Interviewer: A protein surface that mixes charged and oily side chains asks a binder to cover the oily parts without stranding a charge away from water. Here that surface belongs to small ribosomal subunit protein uS19 from Picrophilus torridus, and the binder is a nanobody.

The target sequence: MVAKRQVSVKSIKRKARKAQKAITGRAKEFSYRGHSLEELQNMELNELLPLLPARARRSYSRQMNHEQEKLYEKLLGDKENIKTHVRDLIVLPQFVGKTIELYNGNSYIKFEIKPEMIGHYLGEFALTRKEVKHSGPGVGATRSSKFLPLK

The starting nanobody: QLQLVESGGGLVQPGGSLRLSCAASGFKVKYFNMAWVRQPHGKGLEYIATIMGGGKDIWYSDSVKGRFTISRDNAKNTLYLQMNSLKPEDTAMYYCARLKLFYPHGGYSYKGQGTQVTVSS

Structure prediction before any mutation:
Amino acid sequence: MVAKRQVSVKSIKRKARKAQKAITGRAKEFSYRGHSLEELQNMELNELLPLLPARARRSYSRQMNHEQEKLYEKLLGDKENIKTHVRDLIVLPQFVGKTIELYNGNSYIKFEIKPEMIGHYLGEFALTRKEVKHSGPGVGATRSSKFLPLK
Amino acid sequence: QLQLVESGGGLVQPGGSLRLSCAASGFKVKYFNMAWVRQPHGKGLEYIATIMGGGKDIWYSDSVKGRFTISRDNAKNTLYLQMNSLKPEDTAMYYCARLKLFYPHGGYSYKGQGTQVTVSS
Repeated sequence: MVAKRQVSVKSIKRKARKAQKAITGRAKEFSYRGHSLEELQNMELNELLPLLPARARRSYSRQMNHEQEKLYEKLLGDKENIKTHVRDLIVLPQFVGKTIELYNGNSYIKFEIKPEMIGHYLGEFALTRKEVKHSGPGVGATRSSKFLPLK
Repeated sequence: QLQLVESGGGLVQPGGSLRLSCAASGFKVKYFNMAWVRQPHGKGLEYIATIMGGGKDIWYSDSVKGRFTISRDNAKNTLYLQMNSLKPEDTAMYYCARLKLFYPHGGYSYKGQGTQVTVSS
């Protein structure tokens, strides 16, 4: 026997049927691979990851370290403002709407996680001191939809 | 330091019931995929029940479906396995496991020390 059956596509289908009644007003312009933000947020992780870029799947397939696990739990929980030094956690749809303060080596950069950030590393939205010196306008925070090229 | 501590095993007659508990520390079971895995003496591991993090999706192997019930108490950070209609074939070491979050290569990240369940007349 292989160590399988840790996922259930059938239960995801059942939850998706209930979610079809959900209103997606605030995310009506957002679509990713045919799914609304709310549909993605209601998916179990095993069904969600195949929809994300390969780097996101590989990142979440590795064992998270303690700091990543703590941040993961906080982002999924009820906490509204989260301070962290973790830059290498991939943004999941379930994190959207949370406000995070991410340390960049000098200060904490505060931002709200937006749908366009899905599939990117958190650190992409809080530039380090070195990156700031070399960066042009439009980095270090969410601006325009250029940050979500999930093809 | 992650810890999974199983309890509730013991000797029981065929047809009897047992309730296994798994106390978790170092992480919140609510957010992770959890499983009960058993190993009969001299045999390989068998995944028998899983419960998905964040949701209520539950899977059972055919060998225990209808007889066993997996559940969790997020407030106590504890996973449970209610085992009814026990058979001699259910005799095994039972482990609580935290599964890897994602495939393609499923499996567990952490497994407890186990609790012995013996079903015999």

What kind of evidence is there for each edit?

Designer: Every structure and outcome is a computed prediction, and none is confirmed by experiment. Each variant is compared with the baseline, meaning the best design so far, which at the outset has no reliable placement on the target. Numbering runs sequentially along each chain and follows no antibody scheme.

Interviewer: What does Leu101→Pro do in CDR3, the nanobody's third binding loop?

Designer: It ranks just as poorly as the start. Proline restricts the backbone and shortens the hydrophobic reach, but neither version has a dependable pose whose contacts could be compared. Leucine stays.

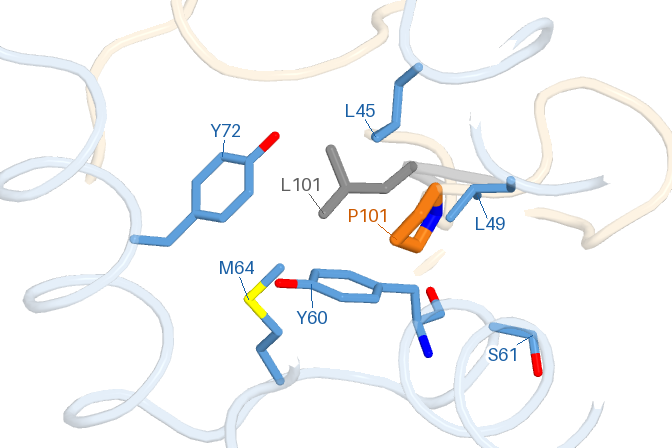
Leu101→Pro near target Leu45, Tyr60 and Tyr72, with the old side chain gray, the new one orange and target residues blue. Here and below, any dashes link polar atoms that lie close in one sampled model; the text goes by what most predictions agree on, which may be fewer bonds.

Interviewer: And Leu101→Phe at the same position?

Designer: That is an equally poor predicted binder. An aromatic ring offers more surface to bury, yet the nanobody's placement remains uncertain, and the edit is dropped.

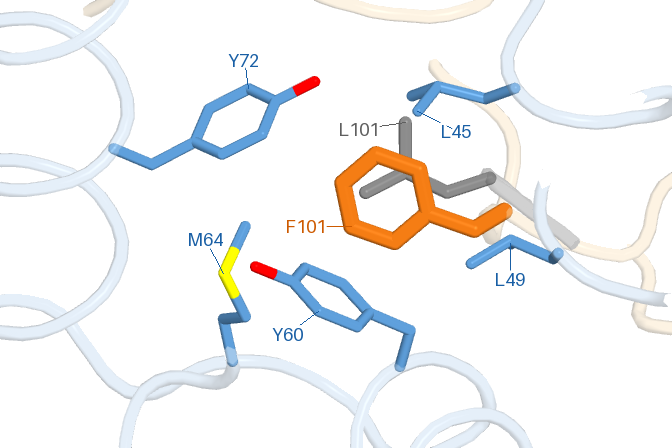
Leu101→Phe with target Leu45, Leu49, Tyr60, Met64 and Tyr72.

Interviewer: Next door in the loop, what about Phe102→Ile?

Designer: The ranking stays as low as before. Trading the ring for a branched aliphatic group produces no convincing complex, so phenylalanine remains.

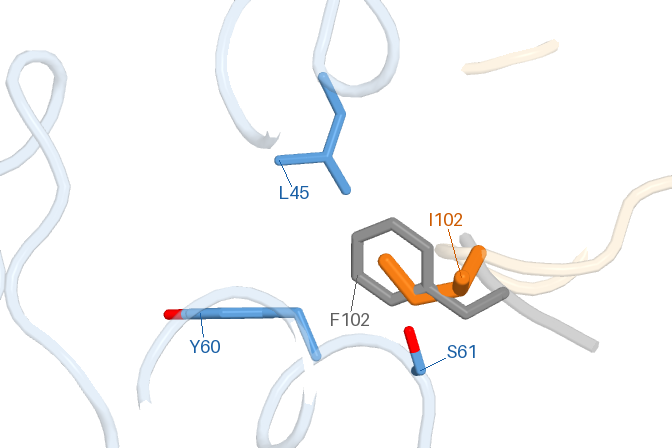
Phe102→Ile with target Leu45, Tyr60 and Ser61, the old binder overlaid on the new pose.

Interviewer: Ser109→Asp adds a negative charge toward the end of CDR3. How does it fare?

Designer: It ranks no better than the baseline. With either a hydroxyl or a carboxylate here, the docking is unresolved, and serine is kept.

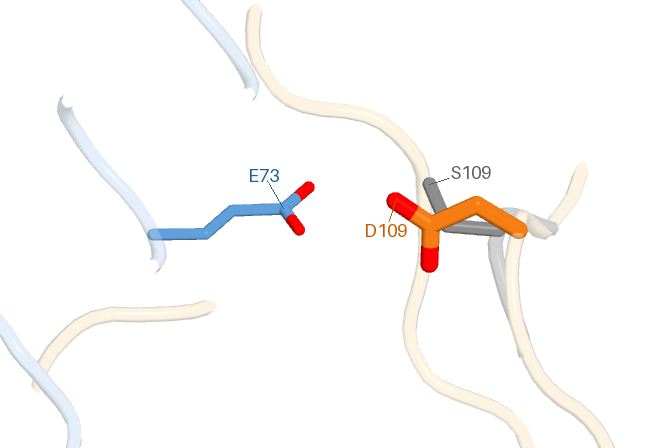
Ser109→Asp with target Glu73, the old binder overlaid on the new pose.

Interviewer: Arg98→Glu reverses a charge at the base of that loop. What follows?

Designer: The variant is just as poor a predicted binder. Neither charge has a partner that can be identified with confidence, and arginine stays.

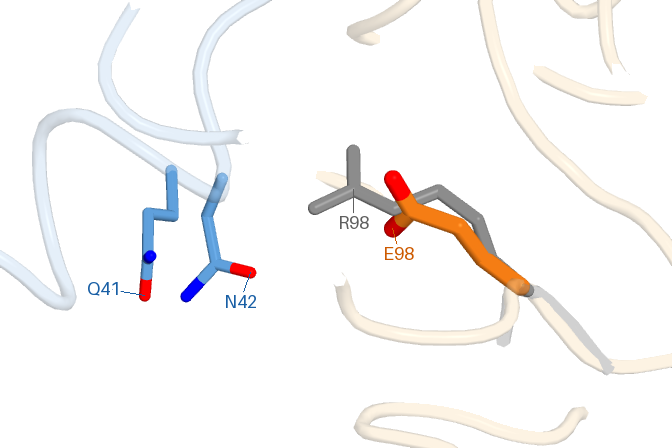
Arg98→Glu with target Gln41 and Asn42, the old binder overlaid on the new pose.

Interviewer: In CDR2, what does Lys56→Thr do?

Designer: It ranks level with the start. A long, positive side chain becomes short and neutral without settling where the nanobody sits, so the baseline stands.

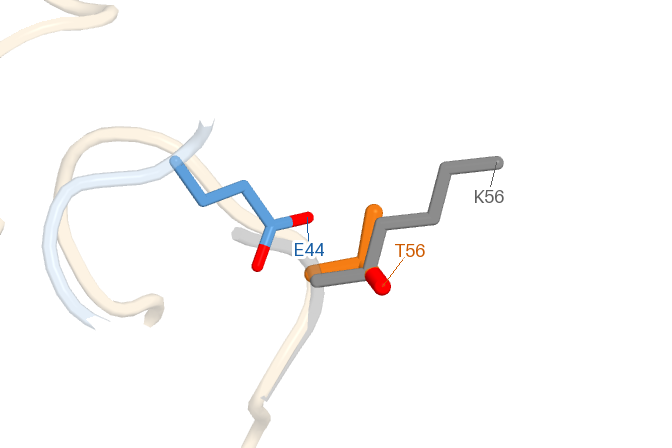
Lys56→Thr with target Glu44, the old binder overlaid on the new pose.

Interviewer: And Thr50→Glu, on the strand leading into CDR2?

Designer: The ranking is equally poor. The longer, acidic side chain yields no trustworthy interface and is not carried forward.

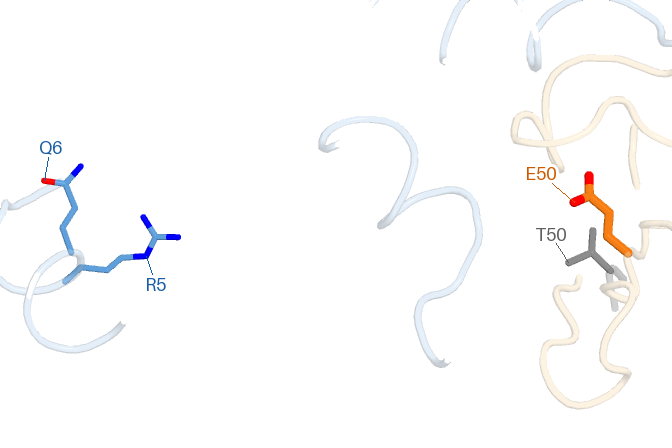
Thr50→Glu with target Arg5 and Gln6.

Interviewer: What comes of Asn33→His, at the end of CDR1?

Designer: It is no better a predicted binder. Histidine offers a ring along with hydrogen bonding, but the pose is still in doubt, and asparagine remains.

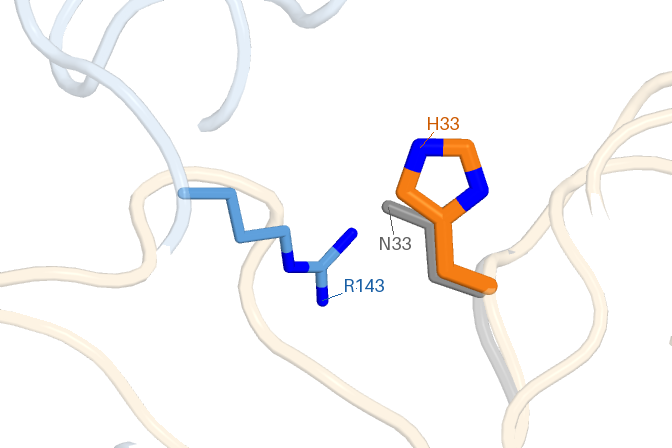
Asn33→His with target Arg143, the old binder overlaid on the new pose.

Interviewer: Also in CDR1, how about Tyr31→Met?

Designer: That ranks as poorly as the start. A flexible hydrophobic chain in place of the ring leaves the binding mode undefined, so tyrosine stays.

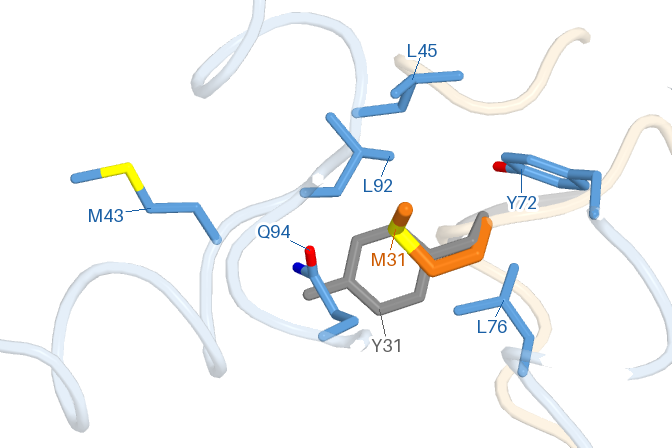
Tyr31→Met with target Leu45, Tyr72 and Leu76, the old binder overlaid on the new pose.

Interviewer: Back in CDR2, what does Asp57→Asn do?

Designer: It ranks far better and becomes the baseline. With aspartate there is no reliable pose, whereas Asn57 forms a hydrogen bond to target Glu44. The two side chains are almost the same size, but aspartate would repel a glutamate, while the neutral amide can donate a hydrogen bond to it. The likely explanation is that a repulsion turns into an attraction. All the earlier variants carry Asp57, so their flat outcomes say little about what those positions prefer in a formed interface.

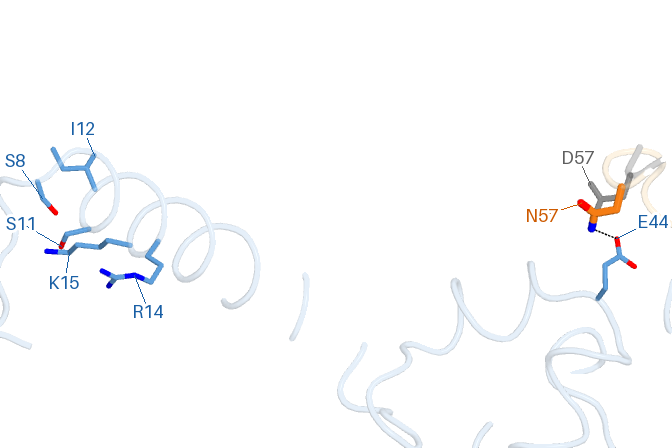
Asp57→Asn with target Glu44, Ser11, Arg14 and Lys15.

Interviewer: With Asn57 in place, what about Lys28→Ser in CDR1?

Designer: This is a better predicted binder, and the edit is kept. Lys28 has a backbone hydrogen bond with target Glu73, while Ser28 only grazes that residue. The contacts do not explain the gain, although they do show that the lysine's charge forms no salt bridge there.

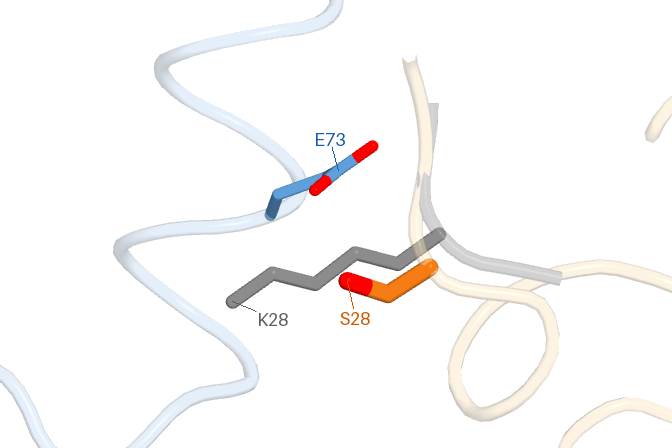
Lys28→Ser with target Glu73.

Interviewer: Lys100→Asn replaces another lysine, in CDR3. How does it compare?

Designer: It ranks worse, so lysine stays. Lys100 has no consistent contact with the target, and Asn100 merely brushes target Gln63. Elsewhere, binder Asn57 gains a backbone hydrogen bond with target Glu44, but binder Tyr31 loses its packing against Glu73 and Gly77, and binder Leu101 comes away from Tyr60. Lys100 may help shape the loop, or its charge may suit the acidic residues of the site. A residue can apparently matter without a steady contact of its own.

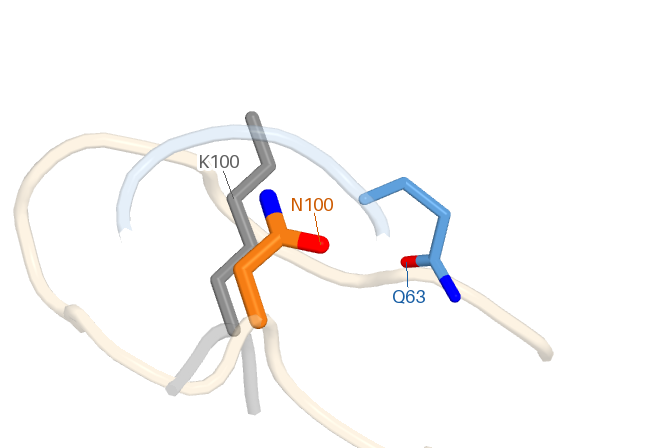
Lys100→Asn with target Gln63.

Interviewer: Lys56→Arg keeps the positive charge in CDR2. What happens?

Designer: The variant ranks about the same and is not adopted. Lys56 has no lasting partner, whereas the arginine donates a hydrogen bond to the backbone of target Asn42. Binder Asn57 also picks up packing with target Met1 and a hydrogen bond to the backbone of Val2, while binder Tyr31 loses touch with target Gly77. Perhaps the changes offset each other, or contacts with a possibly mobile chain end are worth little.

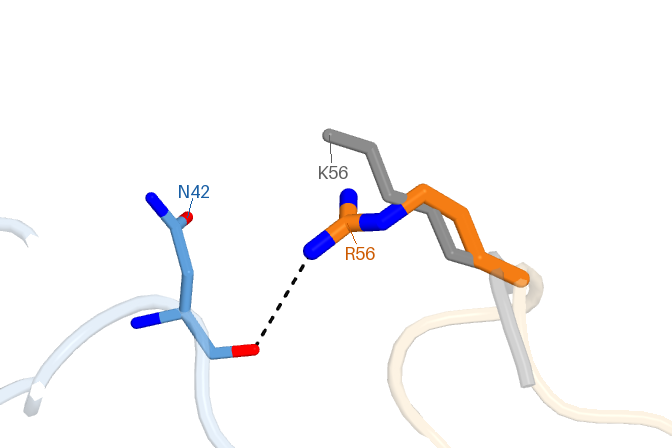
Lys56→Arg with target Asn42.

Interviewer: What about Phe102→Ser in CDR3?

Designer: That makes a poorer predicted binder, and phenylalanine is retained. Its ring nestles against target Asn46, Leu49, Pro50, Arg57 and Tyr60, while serine makes only glancing contact with Tyr60 and Ser61. Binder Lys56 gains a hydrogen bond to target Asn42, and binder Tyr31 loses its contact with Gly77. The loss probably comes from uncovering a largely nonpolar patch that a small polar side chain cannot fill.

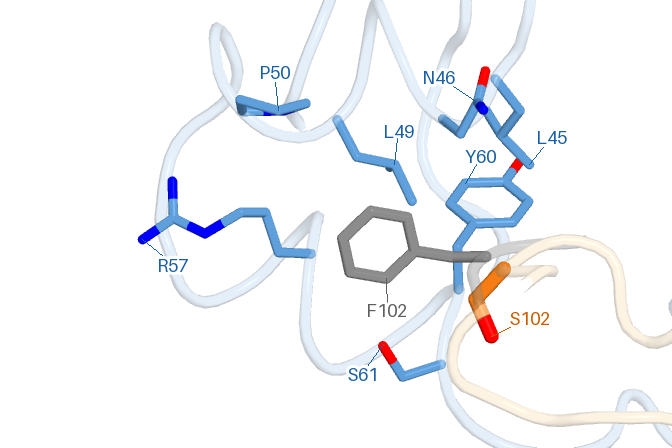
Phe102→Ser with target Asn46, Leu49, Pro50, Arg57, Tyr60 and Ser61.

Interviewer: Tyr31→Phe removes a hydroxyl in CDR1. What is the effect?

Designer: The ranking is essentially unchanged, and the baseline keeps tyrosine. Either ring lies against target Glu73, Leu76 and Gly77, which suggests that the hydroxyl contributes little. Binder Phe102 loses its contact with target Arg57 at no evident cost.

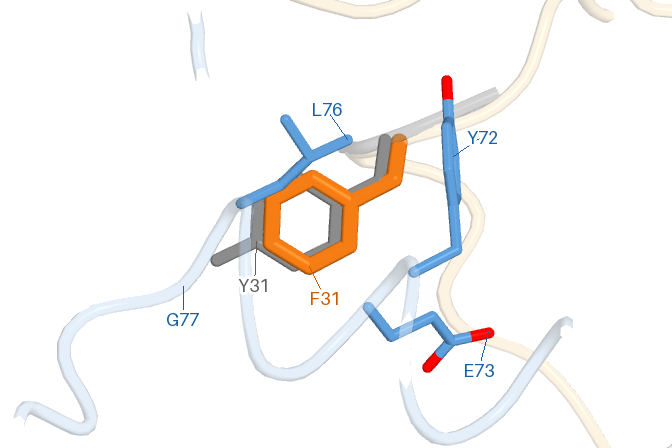
Tyr31→Phe with target Tyr72, Glu73, Leu76 and Gly77.

Interviewer: And its neighbour, Phe32→Trp?

Designer: It ranks better and becomes the baseline. Phe32 rests against target Tyr72 and Glu73. Tryptophan keeps both contacts, extends to Glu69 and adds a hydrogen bond to Glu73. Its indole combines a broader face with an NH donor, which plausibly suits a helix that presents a tyrosine between glutamates. This edit cannot separate the benefit of size from that of the hydrogen bond.

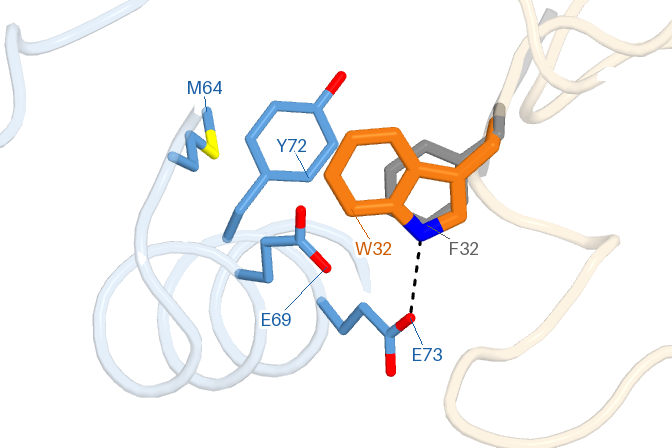
Phe32→Trp with target Met64, Glu69, Tyr72 and Glu73.

Interviewer: Which design ranks best overall?

Designer: The one carrying Lys28→Ser/Phe32→Trp/Asp57→Asn. It ranks far better than the start, and its interface is predicted with confidence.

Its sequence: QLQLVESGGGLVQPGGSLRLSCAASGFSVKYWNMAWVRQPHGKGLEYIATIMGGGKNIWYSDSVKGRFTISRDNAKNTLYLQMNSLKPEDTAMYYCARLKLFYPHGGYSYKGQGTQVTVSS

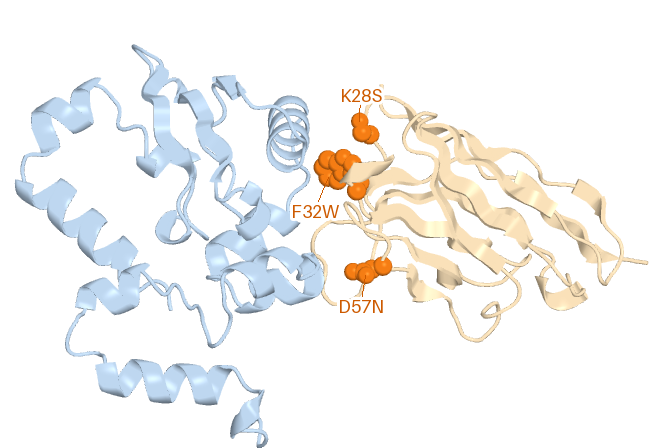
The final complex, with the target pale blue, the binder pale orange and the side chains that differ from the start as orange spheres.

Interviewer: So what does this target want from a binder?

Designer: The predictions favor hydrophobic packing on the target's helices, with compatible partners for its glutamates. The clearest preference is at binder position 57, for a neutral hydrogen bond donor facing target Glu44. Position 32 does better with tryptophan than with phenylalanine, position 31 accepts tyrosine or phenylalanine, and position 102 favors a bulky hydrophobic side chain over serine. At position 28 serine is preferred to lysine, and in the final model it has a backbone hydrogen bond with target Glu73.

Other binder residues complete that model. Leu101 sits against target Leu45, Tyr60 and Tyr72, Met52 leans on Glu44, Arg98 forms a salt bridge with Glu69, and Tyr110 hydrogen bonds to Gln63. No variant tests these positions in a well-defined complex, so the case for keeping them rests on their contacts alone.

The predictions argue against aspartate facing target Glu44, against a small polar residue in place of binder Phe102, and against treating binder Lys100 as expendable because it lacks a steady partner.